Q: How does an antibody grip a surface where charged side chains, many of them arginines, lie among exposed nonpolar ones? Covering the greasy parts can also strip water from the charges. The target is KhpA, an RNA-binding protein from Bifidobacteriaceae, and the binder is an antibody Fv.

The target sequence, possibly one domain of the protein, is MLAQAVEHLIKNIVDFPDDVSVKSHENARGELIRVRVNPEDIGRVIGRNGRTANAVRTVIQAISDHKVRVDIMDVRK

The starting Fv is VH: QVELVQSGAEVKKPGESLKISCKGSGYTFTDYIIGWVRQAPGKGLEWMGEINLLASSTEYSPSFQGQVTISADKSISTAYLQWSSLKASDTAMYYCARRDYSRPAPAYWGQGTLVTVSS VL: DIALTQPASVSGSPGQSITISCTGTSSDDIDDEDISWYQQHPGKAPKLMIYEVSKRPSGVSNRFSGSKSGNTASLTISGLQAEDEADYYCSSLSFSILAEVFGGGTKLTVL

A: That depends on which side chain faces which patch. All structures and outcomes here come from computation, not measurement. H: and L: mark the binder's heavy and light chains, and residues without a prefix, such as H25 or L32, are the target's. Numbering runs sequentially along each chain and follows no antibody scheme.

Q: What does H:S56→G do in CDR-H2?

A: Computed binding goes down. The serine lightly brushes N49 and N54, while the glycine variant cannot be placed reliably on the target. Glycine may loosen the loop, though such faint contacts establish no cause. The starting design remains the parent, the design on which edits are made.

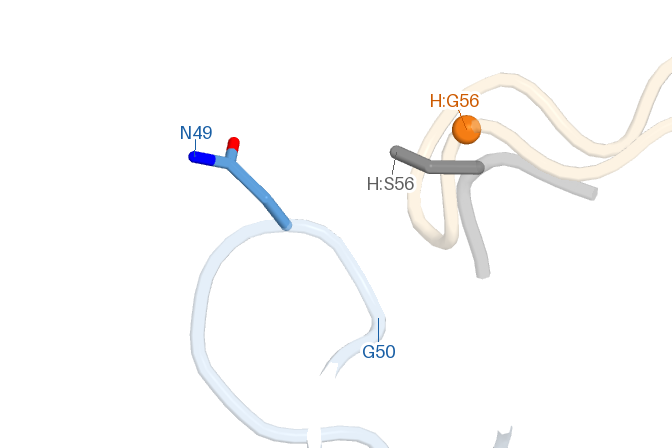
H:S56→G is overlaid on the parent's pose, with the old residue gray, the new one orange, and target residues N49 and G50 blue. The close-ups each come from a single predicted structure, whose polar contacts are dashed; the text goes by what most predictions agree on, which may be fewer bonds.

Q: And L:D31→Y, in CDR-L1?

A: It is predicted to weaken binding. The aspartate forms a salt bridge with R34, and with tyrosine no dependable binding arrangement emerges. A neutral ring presumably cannot replace that charge pairing, so aspartate stays.

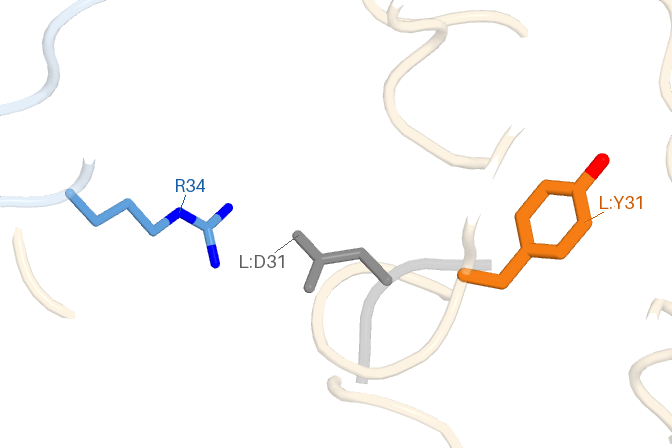
L:D31→Y is shown with R34.

Q: How does L:L98→V fare in CDR-L3?

A: This variant is expected to be a weaker binder. Leucine rests against K67, and its backbone hydrogen-bonds to R69. With valine the complex is uncertain; a shorter, beta-branched side chain may reach the target less well. The parent is unchanged.

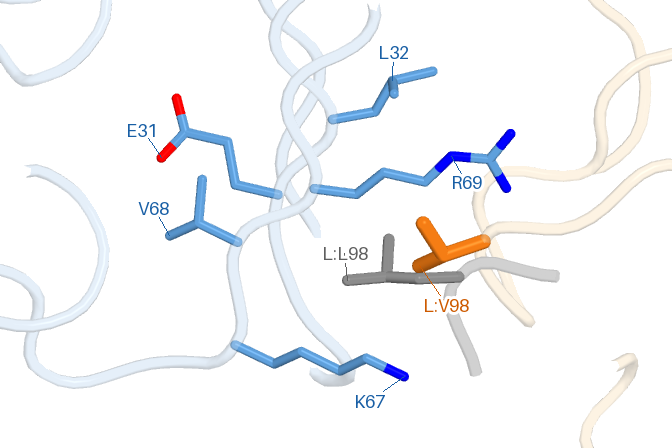
L:L98→V appears with E31, L32, K67, V68 and R69.

Q: What about H:A55→E, in CDR-H2?

A: Computed binding goes up. Alanine only grazes I46, N49, G50, N54 and R57, whereas glutamate forms a salt bridge with R57 on a target helix. Its length and negative charge probably turn mere proximity into a useful pairing. The edit joins the parent.

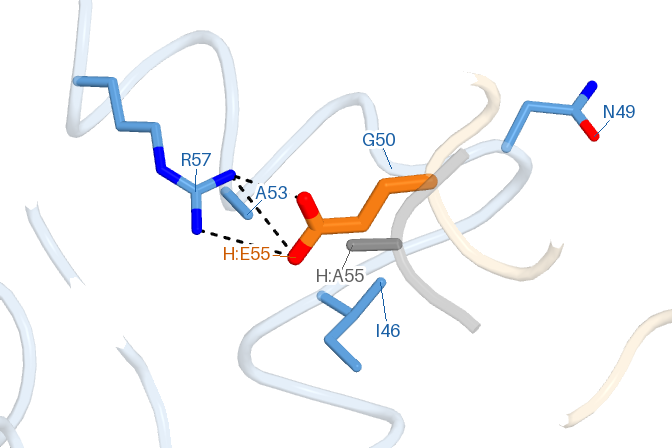
H:A55→E is drawn among I46, N49, G50, A53 and R57.

Q: What does glutamate do in CDR-L3, with L:L93→E?

A: It is expected to reduce affinity, so leucine stays. The leucine sits at the fringe of L32, R34 and R69, and the variant has no trustworthy placement. Nearby arginines do not guarantee a salt bridge, and this spot may suit a modest nonpolar side chain better than a charge.

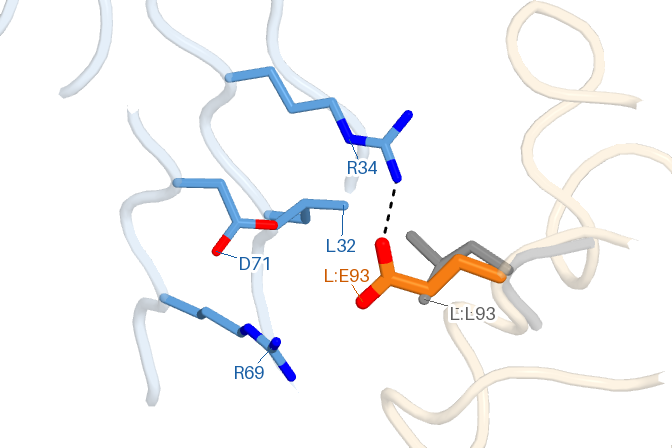
L:L93→E is shown beside L32, R34, R69 and D71.

Q: And the opposite exchange in CDR-L1, L:E33→L?

A: That is predicted to diminish binding. Glutamate makes salt bridges with K23, R34 and R36 on the target's strands, and with leucine the binding mode is unresolved. The likely cost is leaving that basic cluster short of a countercharge. Glutamate is retained.

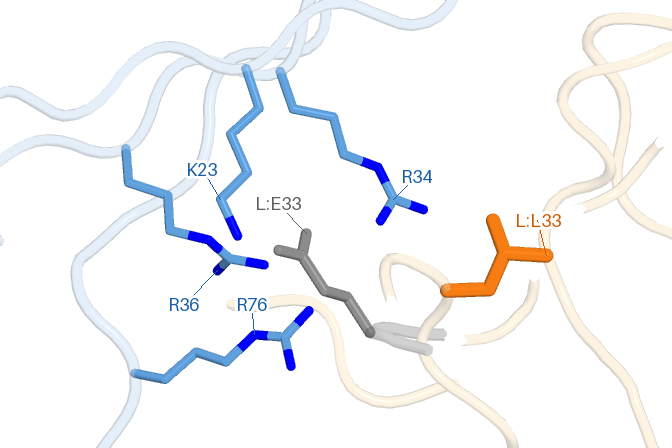
L:E33→L appears with K23, R34, R36 and R76.

Q: What follows from reversing a CDR-L3 charge with L:E100→K?

A: Computed binding stays about level. Neither side chain keeps up any contact with the target. Elsewhere, L:E52 loses its packing and salt bridge with R76, while the positive L:K55 also ceases to lie near that arginine. Those changes may offset each other, and the edit is not adopted.

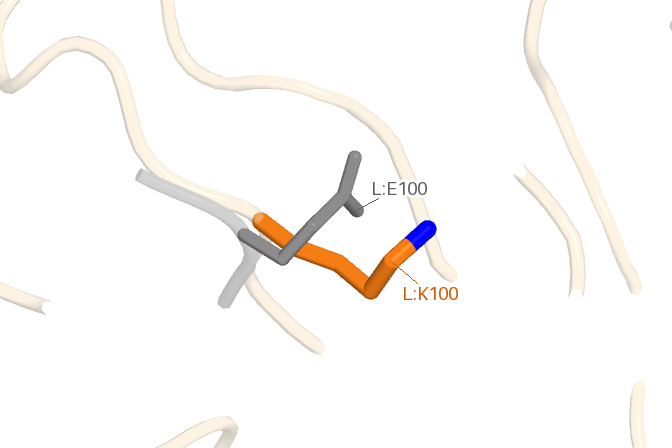
L:E100→K is shown with no target residue near enough to draw.

Q: What happens with an aromatic ring in CDR-L3, L:L98→F?

A: It is predicted to strengthen binding. In this parent, leucine offers just its backbone hydrogen bond to R69. Phenylalanine keeps that bond and lies against H25, N27, G30, E31 and L32, while the L:S96 backbone gains a hydrogen bond to N27. The broad ring seems to cover a surface that leucine and valine cannot. It is carried forward.

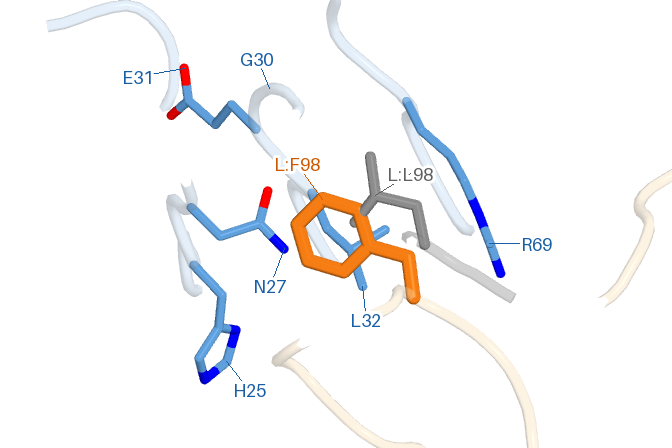
L:L98→F is drawn with H25, N27, G30, E31, L32 and R69.

Q: How about H:R103→N, in CDR-H3?

A: Expected affinity is essentially unchanged. Arginine lies near the similarly charged R76, whereas asparagine just skims M73. H:Y101 also gains packing with I42 and M73 and a backbone-to-backbone hydrogen bond with D74. The contacts do not explain why these apparent gains bring no benefit. The parent keeps arginine.

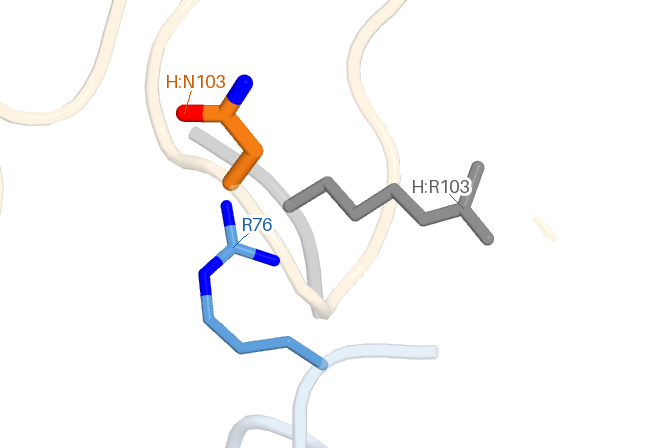
H:R103→N is shown near R76.

Q: And a different ring in CDR-L3, L:F98→H?

A: Computed binding goes down. Phenylalanine's broad packing and backbone bond give way to glancing contact with L32 and R69, and L:S96 loses its bond to N27. H:Y101 gains contact with I42 and H:S102 a backbone hydrogen bond to D74, apparently without compensating. Histidine is probably too small and polar here, so phenylalanine stays.

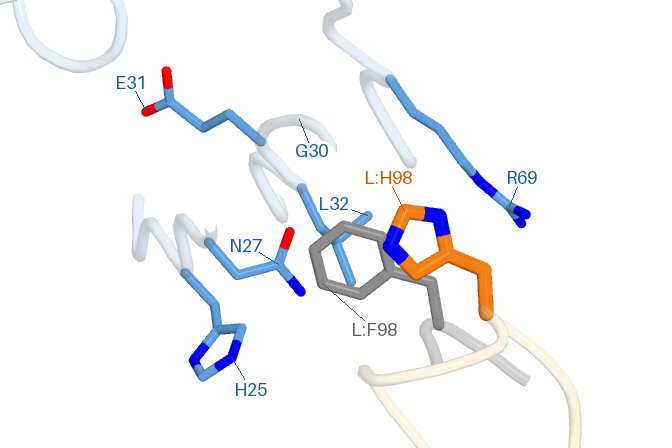
L:F98→H appears among H25, N27, G30, E31, L32 and R69.

Q: What comes of combining H:Y101→N and H:S102→Y in CDR-H3 with L:S96→L in CDR-L3?

A: The variant is expected to be a far weaker binder, and it sits differently on the target. H:Y101 lies against I46 and I72, whereas asparagine contacts and hydrogen-bonds to N54 and R57. H:S102 touches M73 and hydrogen-bonds to D74; its replacement meets I46, G50, A53 and I72, with a backbone bond to I72. L:S96 trades its backbone bond to N27 for leucine's faint contact with N27 and R29.

New contacts in a shifted pose need not make up for the old ones. No single edit can be blamed, and none is kept.

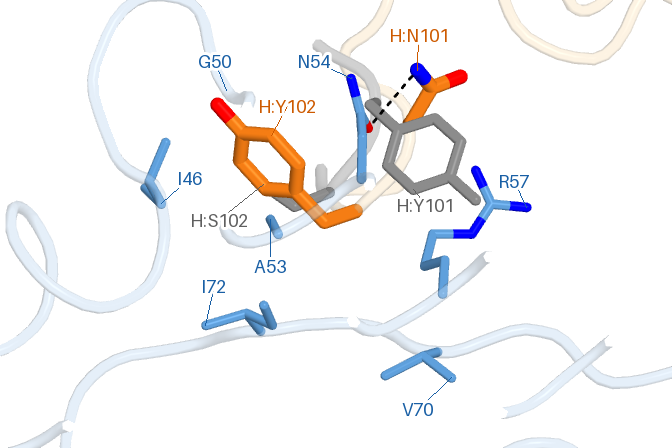
H:Y101→N and H:S102→Y are shown with I46, G50, A53, N54, R57 and I72, with the parent overlaid on the new pose.

Q: What about H:S102→M and H:R103→E in CDR-H3, together with L:D34→Q in CDR-L1?

A: They are predicted to diminish binding sharply. Methionine touches I42, M73 and D74 but lacks serine's hydrogen bond to D74. Glutamate removes the like charge near R76 yet finds no steady partner. Glutamine reaches M73, where aspartate has no lasting contact, and L:F98 loses touch with H25. The missing hydrogen bond may matter, but the effects cannot be separated. The parent stands.

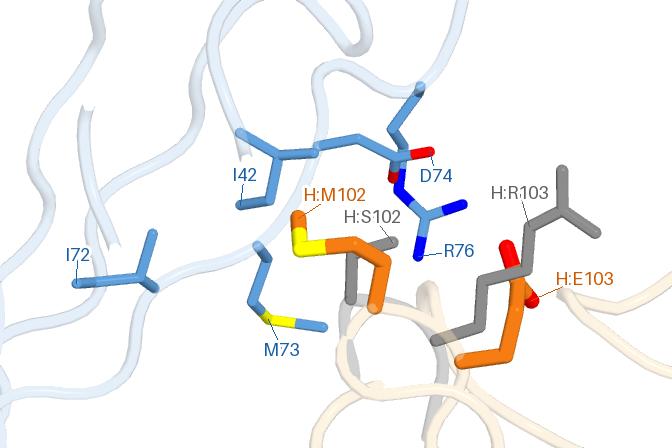
H:S102→M and H:R103→E are drawn with I42, I72, M73, D74 and R76.

Q: And H:R103→K alone, keeping the CDR-H3 charge?

A: Computed binding hardly moves. Lysine brushes M73 and no longer sits close to R76 as arginine does. Taken with the asparagine variant, this suggests a fairly tolerant position. Arginine remains.

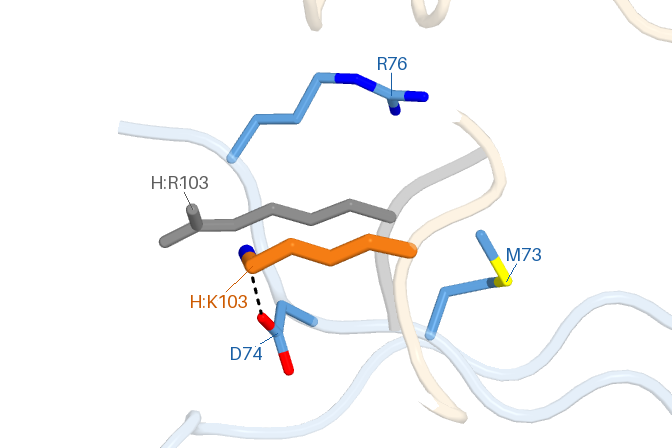
H:R103→K appears beside M73, D74 and R76.

Q: What does adding a methyl group with H:S57→T do in CDR-H2?

A: It is expected to enhance affinity. Serine has no persistent contact, while threonine just reaches N54, and elsewhere L:D34 gains a salt bridge with R76. The branched side chain may steady the loop or adjust how the Fv sits, since its own contact explains little. This variant becomes the parent.

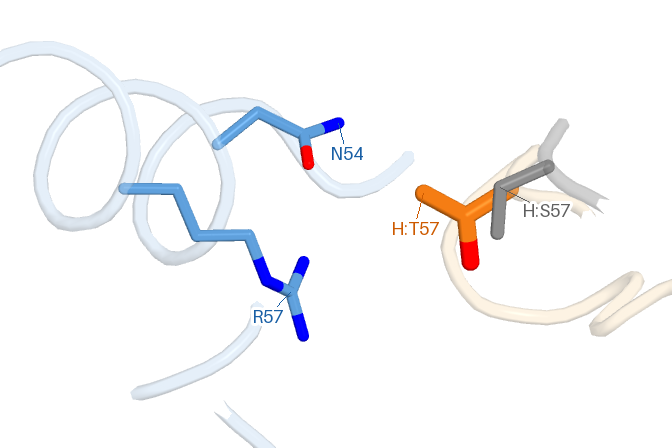
H:S57→T is shown with N54 and R57.

Q: How does L:L93→F fare in CDR-L3?

A: Computed binding goes down steeply. Leucine only skirts L32 and R34, whereas phenylalanine presses against L32 and R69, and L:S96 gains a backbone bond to R29. However, H:E55 loses a backbone hydrogen bond to N54, H:S102 its packing with M73, and L:D34 its salt bridge with R76. The extra bulk may lever other parts of the interface apart. Leucine is kept.

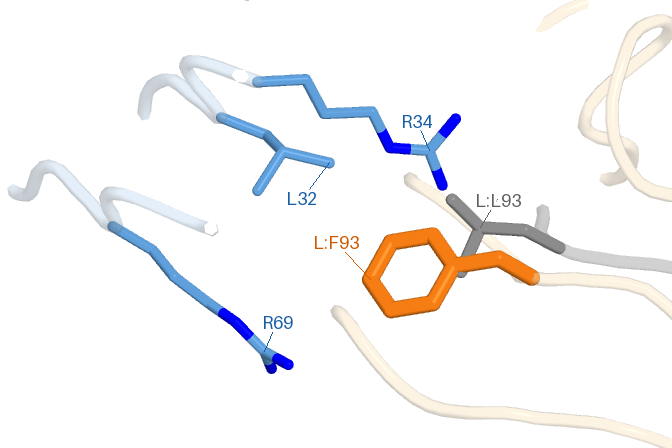
L:L93→F is drawn beside L32, R34 and R69.

Q: What is the result of H:T30→S in CDR-H1, H:L54→I in CDR-H2 and L:I97→T in CDR-L3?

A: Together they are predicted to boost binding, and all are carried forward. Locally little changes: neither H:T30 nor its replacement holds a contact, H:I54 meets I46 as leucine does, and L:T97 grazes R29 as well as the N27 that isoleucine brushes.

Elsewhere, H:S102 gains packing with I42, H:P104 with M73, and L:E33 has a salt bridge with K23 that this parent lacks. Lost are the H:E55 backbone bond to N54, the H:E59 contact with R69 and the L:D34 bridge to R76. A subtle reseating is plausible, but no individual edit can take the credit.

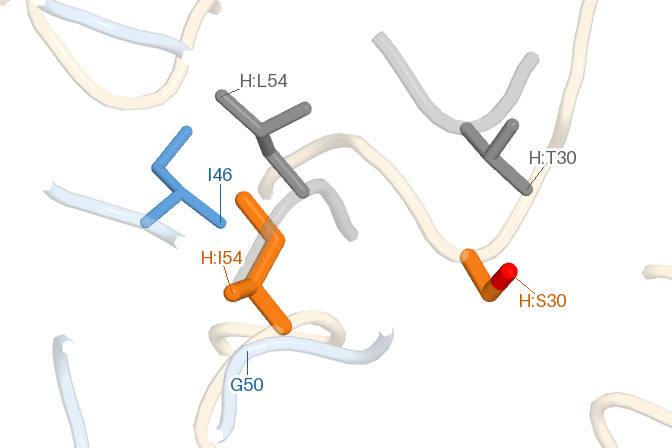
H:L54→I and H:T30→S are shown with I46 and G50.

Q: Which design comes out best overall?

A: The one carrying H:T30→S, H:L54→I, H:A55→E, H:S57→T, L:I97→T and L:L98→F. It is expected to be a far stronger binder than the starting Fv, and its interface is modelled with confidence.

Its sequence is VH: QVELVQSGAEVKKPGESLKISCKGSGYTFSDYIIGWVRQAPGKGLEWMGEINLIESTTEYSPSFQGQVTISADKSISTAYLQWSSLKASDTAMYYCARRDYSRPAPAYWGQGTLVTVSS VL: DIALTQPASVSGSPGQSITISCTGTSSDDIDDEDISWYQQHPGKAPKLMIYEVSKRPSGVSNRFSGSKSGNTASLTISGLQAEDEADYYCSSLSFSTFAEVFGGGTKLTVL

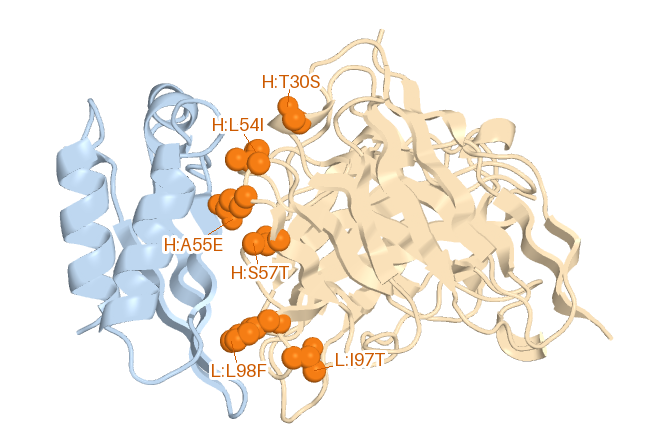
The whole final complex shows the target in pale blue and the binder in pale orange, with side chains that differ from the start as orange spheres.

Q: What, then, does this target want from a binder?

A: The predictions favor acidic side chains that meet particular basic partners: L:D31 with R34, L:E33 with K23, R34 and R36, and H:E55 with R57. They also favor a large nonpolar ring, L:F98, across H25, N27, E31 and L32, and threonine over serine at H:T57.

Other modelled supports are not isolated by any single edit. The nonpolar H:I54 and aromatic H:Y101 cover I46, with the tyrosine also reaching I72. The small, polar H:S102 hydrogen-bonds to D74, H:P104 meets M73, L:F95 lies against H25, and the CDR-L3 backbone bonds to N27 and R69. H:R103 pairs with D74 in the final model, though asparagine and lysine do about as well in an earlier parent.

The predictions disfavor removing the acids at L:D31 and L:E33, putting valine or histidine where L:F98 sits, replacing H:S56 with glycine, and giving L:L93 a negative charge or a bulky ring. Both combinations that enlarge H:S102 also greatly weaken computed binding, so that part of CDR-H3 calls for caution even when an edit adds contacts.